# Nanobody substitutions against an endonuclease domain-containing protein

The target was an endonuclease domain-containing protein from Actinomycetes.

Target sequence, possibly a single domain: MGRVDMLVGSRLVIEVDSVAHHTDASAYSNDRRRDLELVSRGYLVVRITWHQVMYDWERVEQHILEIVGAGDHLGRVRAA

Starting nanobody, numbered sequentially along the chain: QVQLVESGGGLVQAGGSLRLSCAASGYTSSIWIMGWFRQAPGKEREGVAAMTTAGGETLYADSVKGRFTISRDKGKNTVYLQMDSLKPEDTATYYCAAFTATIIDGRNRHWGQGTQVTVSS

Predicted starting complex, target first:
Amino acid sequence: MGRVDMLVGSRLVIEVDSVAHHTDASAYSNDRRRDLELVSRGYLVVRITWHQVMYDWERVEQHILEIVGAGDHLGRVRAA
Amino acid sequence: QVQLVESGGGLVQAGGSLRLSCAASGYTSSIWIMGWFRQAPGKEREGVAAMTTAGGETLYADSVKGRFTISRDKGKNTVYLQMDSLKPEDTATYYCAAFTATIIDGRNRHWGQGTQVTVSS
Repeated sequence: MGRVDMLVGSRLVIEVDSVAHHTDASAYSNDRRRDLELVSRGYLVVRITWHQVMYDWERVEQHILEIVGAGDHLGRVRAA
Repeated sequence: QVQLVESGGGLVQAGGSLRLSCAASGYTSSIWIMGWFRQAPGKEREGVAAMTTAGGETLYADSVKGRFTISRDKGKNTVYLQMDSLKPEDTATYYCAAFTATIIDGRNRHWGQGTQVTVSS
């Protein structure tokens, strides 16, 4: 598994959209391929936008708290 | 506990520059984004600039692109905001923010106390 933006617990990966994905089709495709690789190994992947970081974090925070409160950030993953 | 301490604010003439600093301390290992927000009187707090700690990817509000630069000291959990070509509309209290993967004090976004930037014409 390559580098991730943040791993919460053993299973929850949080990624922010790459800055280039709006202007570079390669970057967009690379993000989607990375998501598939992570999910195929059992990770729960949450991809958030920079707009959410800058302007809508309260809603994002509530959803992360719900995932953690349910224990869904814990679980087994498979090595790459 | 995560503590954020801003410094570098002040009064500056339009066209001038300031550099803000924010030092994070306490339980900093789960910080994955640091950024700057600002709030002018009578307005809502708005995002200015942010960066990821792992990859160093950055984003800027449209109103500051080309004038402001966010950066960080590797290993010191200090983030900077270089503000050039300042305009009166940049006048605001600037807040450092740290985003954590773990819940600390019941939240995963943390604020500093703010530092005032005043740009006179």

All structures here were modeled, so every effect on binding is a prediction rather than a measurement.

## 1. R109→M

In the nanobody's CDR3, R109 lay against target W57, formed a salt bridge with target E58 and hydrogen-bonded through its backbone to target E61. Computed binding went down with methionine. The mutant could not be placed reliably, so its contacts were unknown, although an uncharged side chain cannot form a salt bridge.

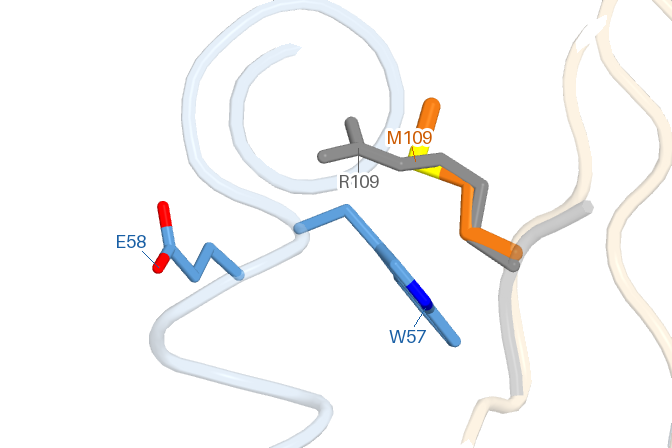
R109→M beside target W57 and E58, with the old side chain gray, the new one orange and target residues blue. In every panel, a dashed line is a polar contact in that particular model; a bond that most other predictions lack is treated as absent in the text.

## 2. I33→R + L59→G

Nanobody I33 in CDR1 touched target W50 and V53, while L59 in CDR2 also met W50. The calculation strongly disfavored the pair. No dependable binding geometry emerged. Putting a charge against this hydrophobic patch or removing the leucine side chain could each have been responsible.

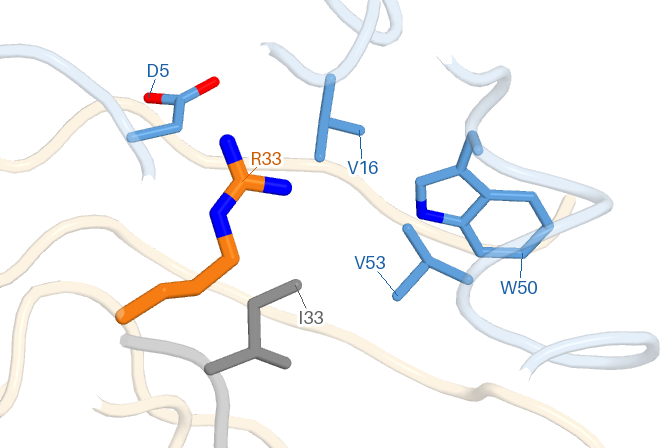
I33→R with target D5, V16, W50 and V53.

## 3. G106→N

G106 in CDR3 had no consistent contact with the target. Asparagine left computed binding essentially unchanged. It only grazed target L65, probably too lightly to matter.

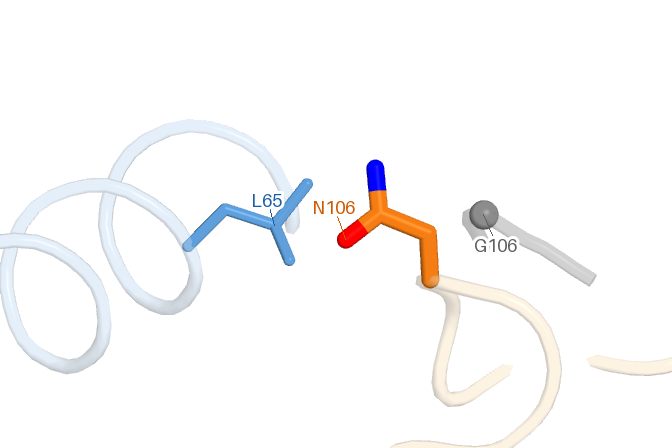
G106→N near target L65.

## 4. R107→K

CDR3 residue R107 brushed target E61. The calculation had no clear preference between arginine and lysine, which kept both the positive charge and the faint contact.

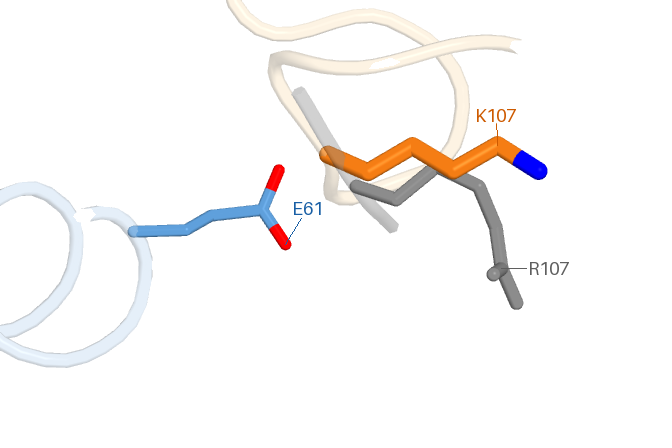
R107→K near target E61.

## 5. N108→L

N108 in CDR3 rested on target W57 and hydrogen-bonded to it, while its backbone bonded to target E61. Leucine was favored by the calculation, and this mutant became the current lead.

L108 gave up W57, kept the backbone bond and settled against target E61 and I64. Covering the nonpolar I64 on this helix was apparently worth more than the lost hydrogen bond.

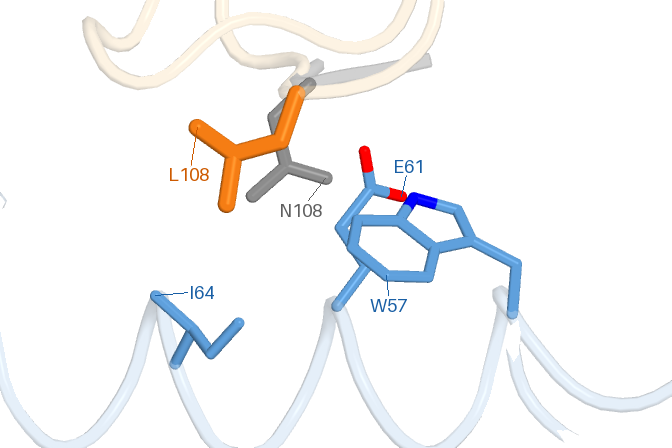
N108→L with target W57, E61 and I64.

## 6. E57→D

The nanobody's E57, in CDR2, touched target loop residues S18 and V19 and hydrogen-bonded to the V19 backbone. Computed binding held about steady, so glutamate stayed.

The shorter aspartate still touched V19 but bonded to target W50 instead, while nanobody R109 lost its backbone bond to target E61. The gains and losses may have roughly canceled.

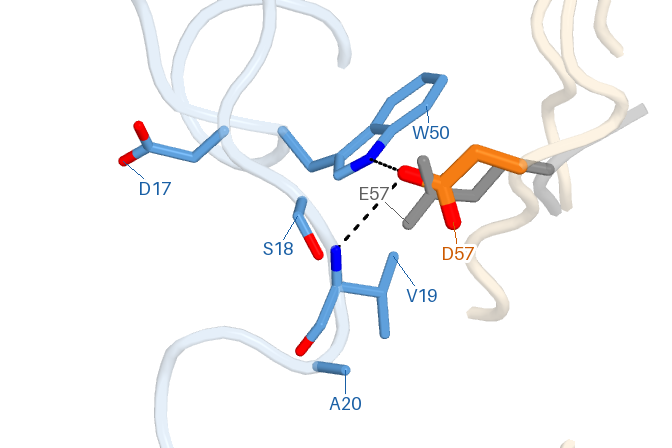
E57→D with target D17, S18, V19, A20 and W50.

## 7. A50→V + L108→N

Nanobody A50 in CDR2 contacted target W50 and M54, and L108 lay against target E61 and I64. Together, the substitutions lowered computed binding relative to the current lead.

V50 kept alanine's partners, while N108 returned to target W57 and left I64. Elsewhere, the nanobody gained contacts with target M54 and Y55 but lost some with I14, V53 and V68. Undoing the helpful leucine was a plausible cause, though valine's share was unresolved.

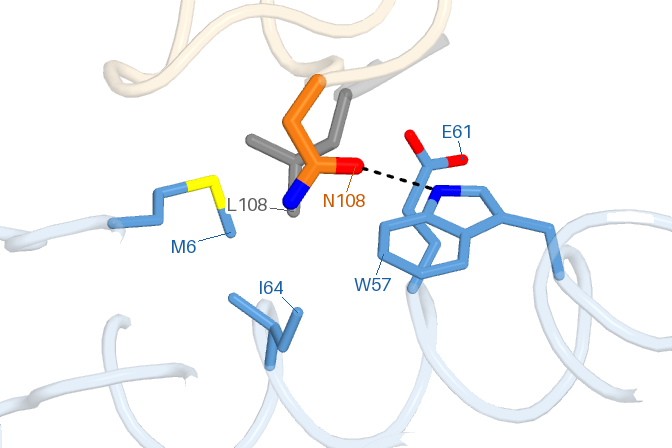
L108→N with target M6, W57, E61 and I64.

## 8. W32→Q + R109→F

W32 in CDR1 spread across target D5, M6, I14 and V16. Nanobody R109 leaned on target W57, with its backbone bonded to E61. Computed binding fell sharply for this mutant.

Q32 traded the broad contact for a hydrogen bond to the target L7 backbone, while F109 touched target W57 and E61. The nanobody shifted, pulling its I33 and T52 off target W50. Losing either the large ring or the charge could have unsettled it.

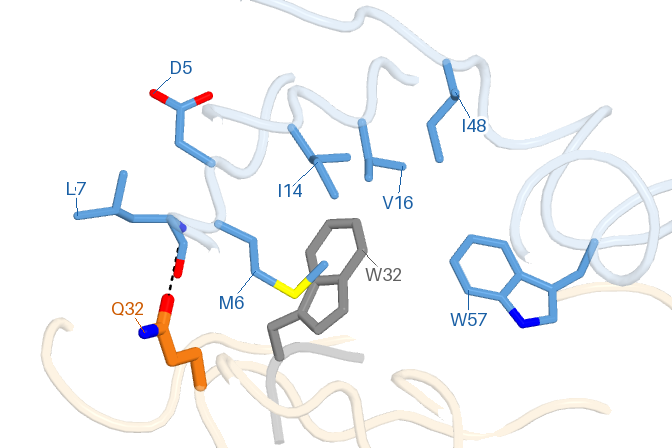
W32→Q with target D5, M6, L7, I14, V16, I48 and W57.

## 9. A101→S

A101 in CDR3 sat against target M6, on a strand. Serine made little difference to computed binding. It held the same contact, and its hydroxyl found no evident partner.

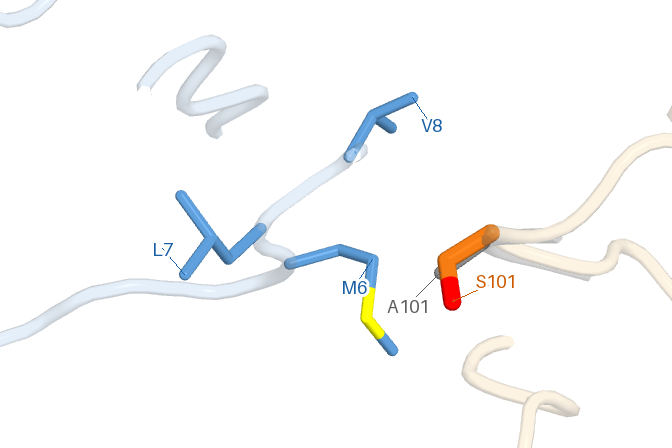
A101→S beside target M6, L7 and V8.

## 10. T52→I + A101→G

Nanobody T52 in CDR2 touched target W50, and A101 touched target M6. Computed binding went up, and both substitutions entered the current lead.

I52 kept W50 and also reached target D5 and V16, whereas G101 only skimmed target M6 and V8. Isoleucine may have filled a largely nonpolar space, and glycine may have eased the fit of CDR3, but this mutant could not separate the two.

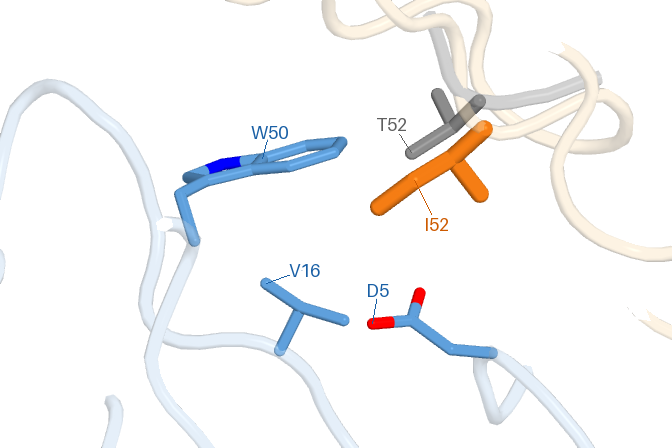
T52→I with target D5, V16 and W50.

## 11. A50→G

The methyl group of nanobody A50 met target W50 and M54. Removing it scarcely moved computed binding, and alanine was retained. Glycine made only glancing contact with both residues, suggesting that the methyl contributed little.

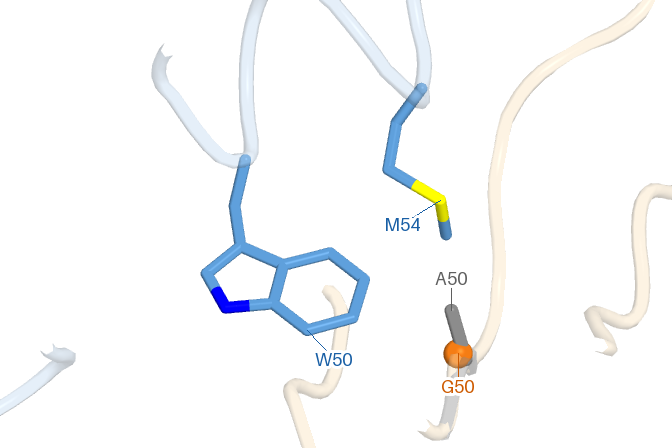
A50→G beside target W50 and M54.

## 12. G55→S

G55 in CDR2 made marginal contact with target R3. The calculation neither favored nor disfavored serine. The contact remained just as light, as might be expected at the interface's edge.

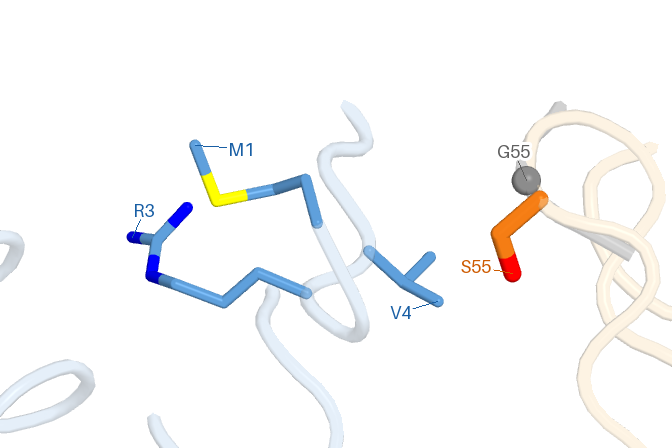
G55→S near target M1, R3 and V4.

## 13. W32→E

Nanobody W32 still covered target D5, M6, I14 and V16. Glutamate was disfavored by the calculation.

E32 retained only M6, and other nanobody residues lost contact with target V16, S18 and V53. A smaller, charged side chain was probably a poor match for this mostly hydrophobic surface, which also bordered the acidic D5.

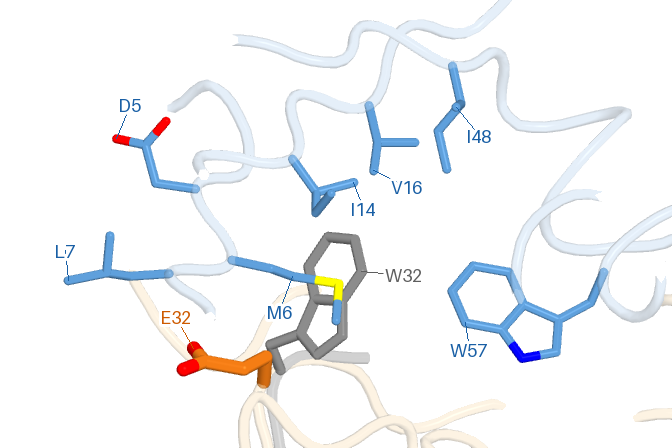
W32→E with target D5, M6, L7, I14, V16, I48 and W57.

## 14. G101→S

In the current lead, G101 lightly touched target M6 and V8. With serine there, computed binding went down.

S101 pressed against M6, but nanobody W32 lost target I14 and nanobody E57 lost its hold on target V19. Since serine had earlier matched alanine, any side chain here may have nudged the binder out of place. Glycine therefore likely contributed to the gain in mutant 10.

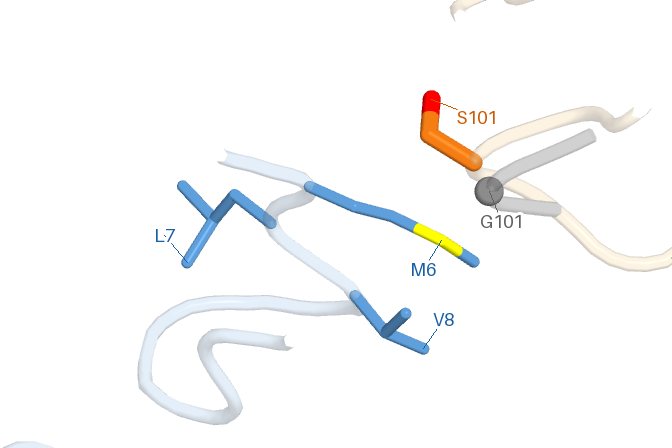
G101→S beside target M6, L7 and V8.

## 15. L108→M

Nanobody L108 contacted target I64 and E61, the latter also through a backbone hydrogen bond. Methionine gave about the same computed binding, so leucine stayed.

M108 preserved the I64 contact and the backbone bond, while nanobody E57 gained a hydrogen bond to target W50. Either hydrophobic side chain seemed able to cover I64.

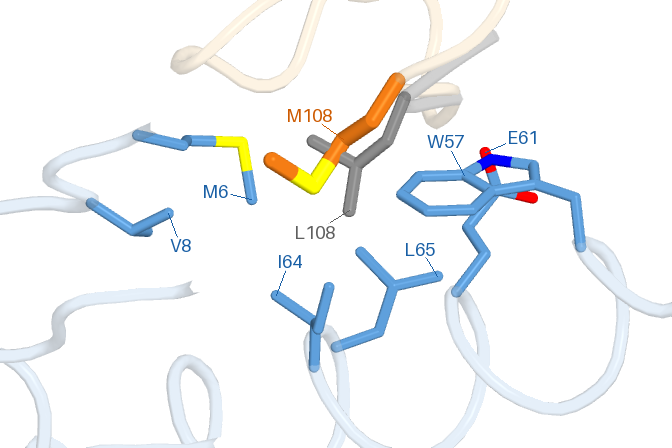
L108→M with target M6, V8, W57, E61, I64 and L65.

## 16. T100→S

T100 in CDR3 had no lasting contact with the target. The calculation favored serine, making this mutant the current lead.

S100 itself hardly reached target M6, and nanobody L108 no longer packed against target E61. However, nanobody W32 gained a hydrogen bond to the target V4 backbone and contacts with target E15 and W57. The benefit was probably indirect, with the loss of threonine's methyl letting the tryptophan settle more fully.

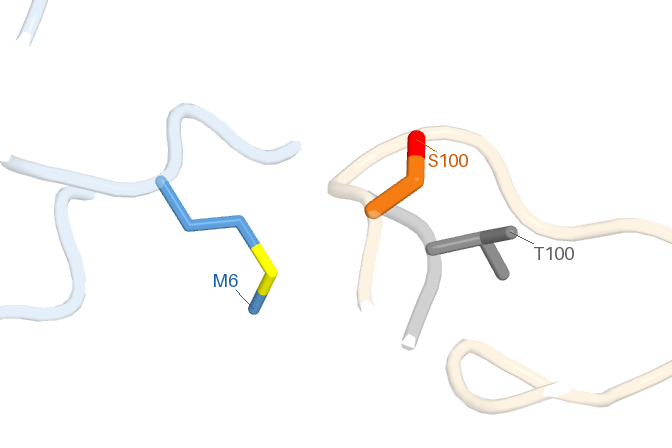
T100→S near target M6.

## 17. L108→N

Nanobody L108 now rested on target I64 and kept its backbone bond to target E61. Restoring asparagine on its own brought computed binding down.

N108 retained the backbone bond but touched target M6 and W57 instead of I64. Alongside the results for leucine and methionine, this pointed to hydrophobic contact with I64 as the useful feature.

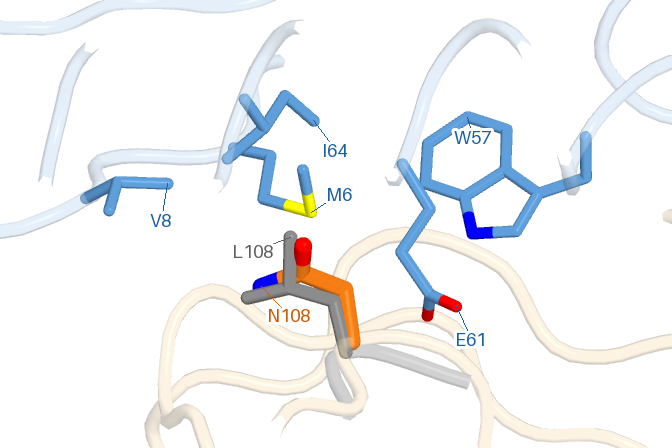
L108→N with target M6, V8, W57, E61 and I64.

## 18. R109→M

In the current lead, R109 lay on target W57, paired with E58 and bonded through its backbone to E61. Methionine was heavily disfavored by the calculation.

M109 kept the W57 contact and the backbone bond but lacked the salt bridge. Farther away, nanobody W32 lost its bond to target V4, and A50 and I52 lost target M54 and V16, respectively. The charge pair may thus have helped position the whole binder.

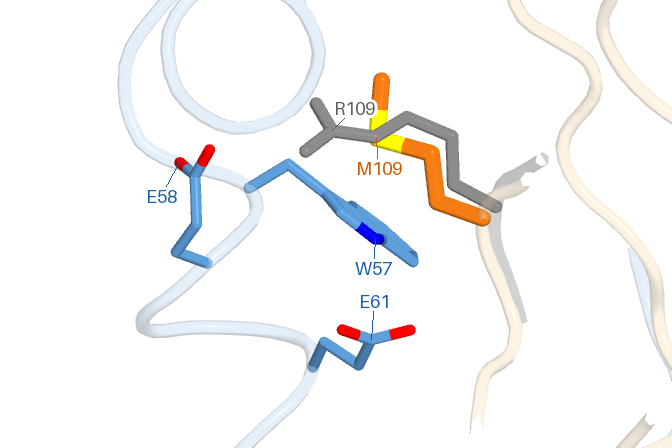
R109→M with target W57, E58 and E61.

## What the predictions favor

The best design was mutant 16, carrying T52→I + T100→S + A101→G + N108→L. Its computed binding was far above that of the starting nanobody, and its interface was modeled with confidence.

Final sequence: QVQLVESGGGLVQAGGSLRLSCAASGYTSSIWIMGWFRQAPGKEREGVAAMITAGGETLYADSVKGRFTISRDKGKNTVYLQMDSLKPEDTATYYCAAFSGTIIDGRLRHWGQGTQVTVSS

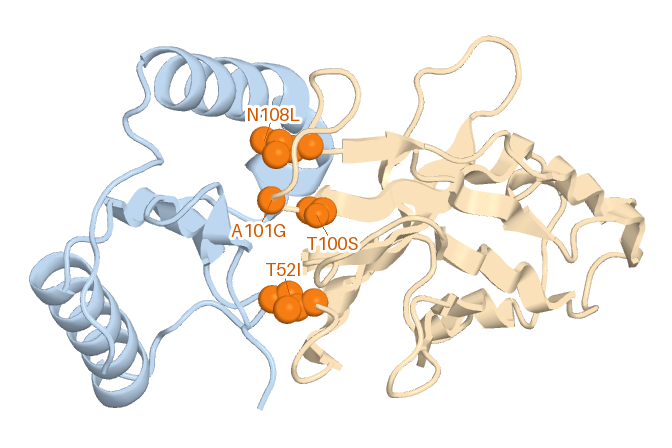
The final complex, with the target pale blue, the nanobody pale orange and side chains that differ from the start as orange spheres.

The predictions favored a broad hydrophobic interface supported by a salt bridge. On the nanobody, that meant a large aromatic W32 over target M6, I14 and V16, an arginine at 109 to pair with target E58, and leucine or methionine at 108 against target I64. Nanobody I33, I52 and L59 gave nonpolar cover to target W50, though none was tested alone.

Within CDR3, the calculation preferred small residues, serine at 100 and glycine at 101, probably because they let other residues fit. Conservative changes at nanobody positions 55, 57, 106 and 107, and glycine at 50, made little difference. The predictions argued against a smaller polar or charged residue at 32, asparagine at 108, a side chain at 101 and an uncharged residue at 109.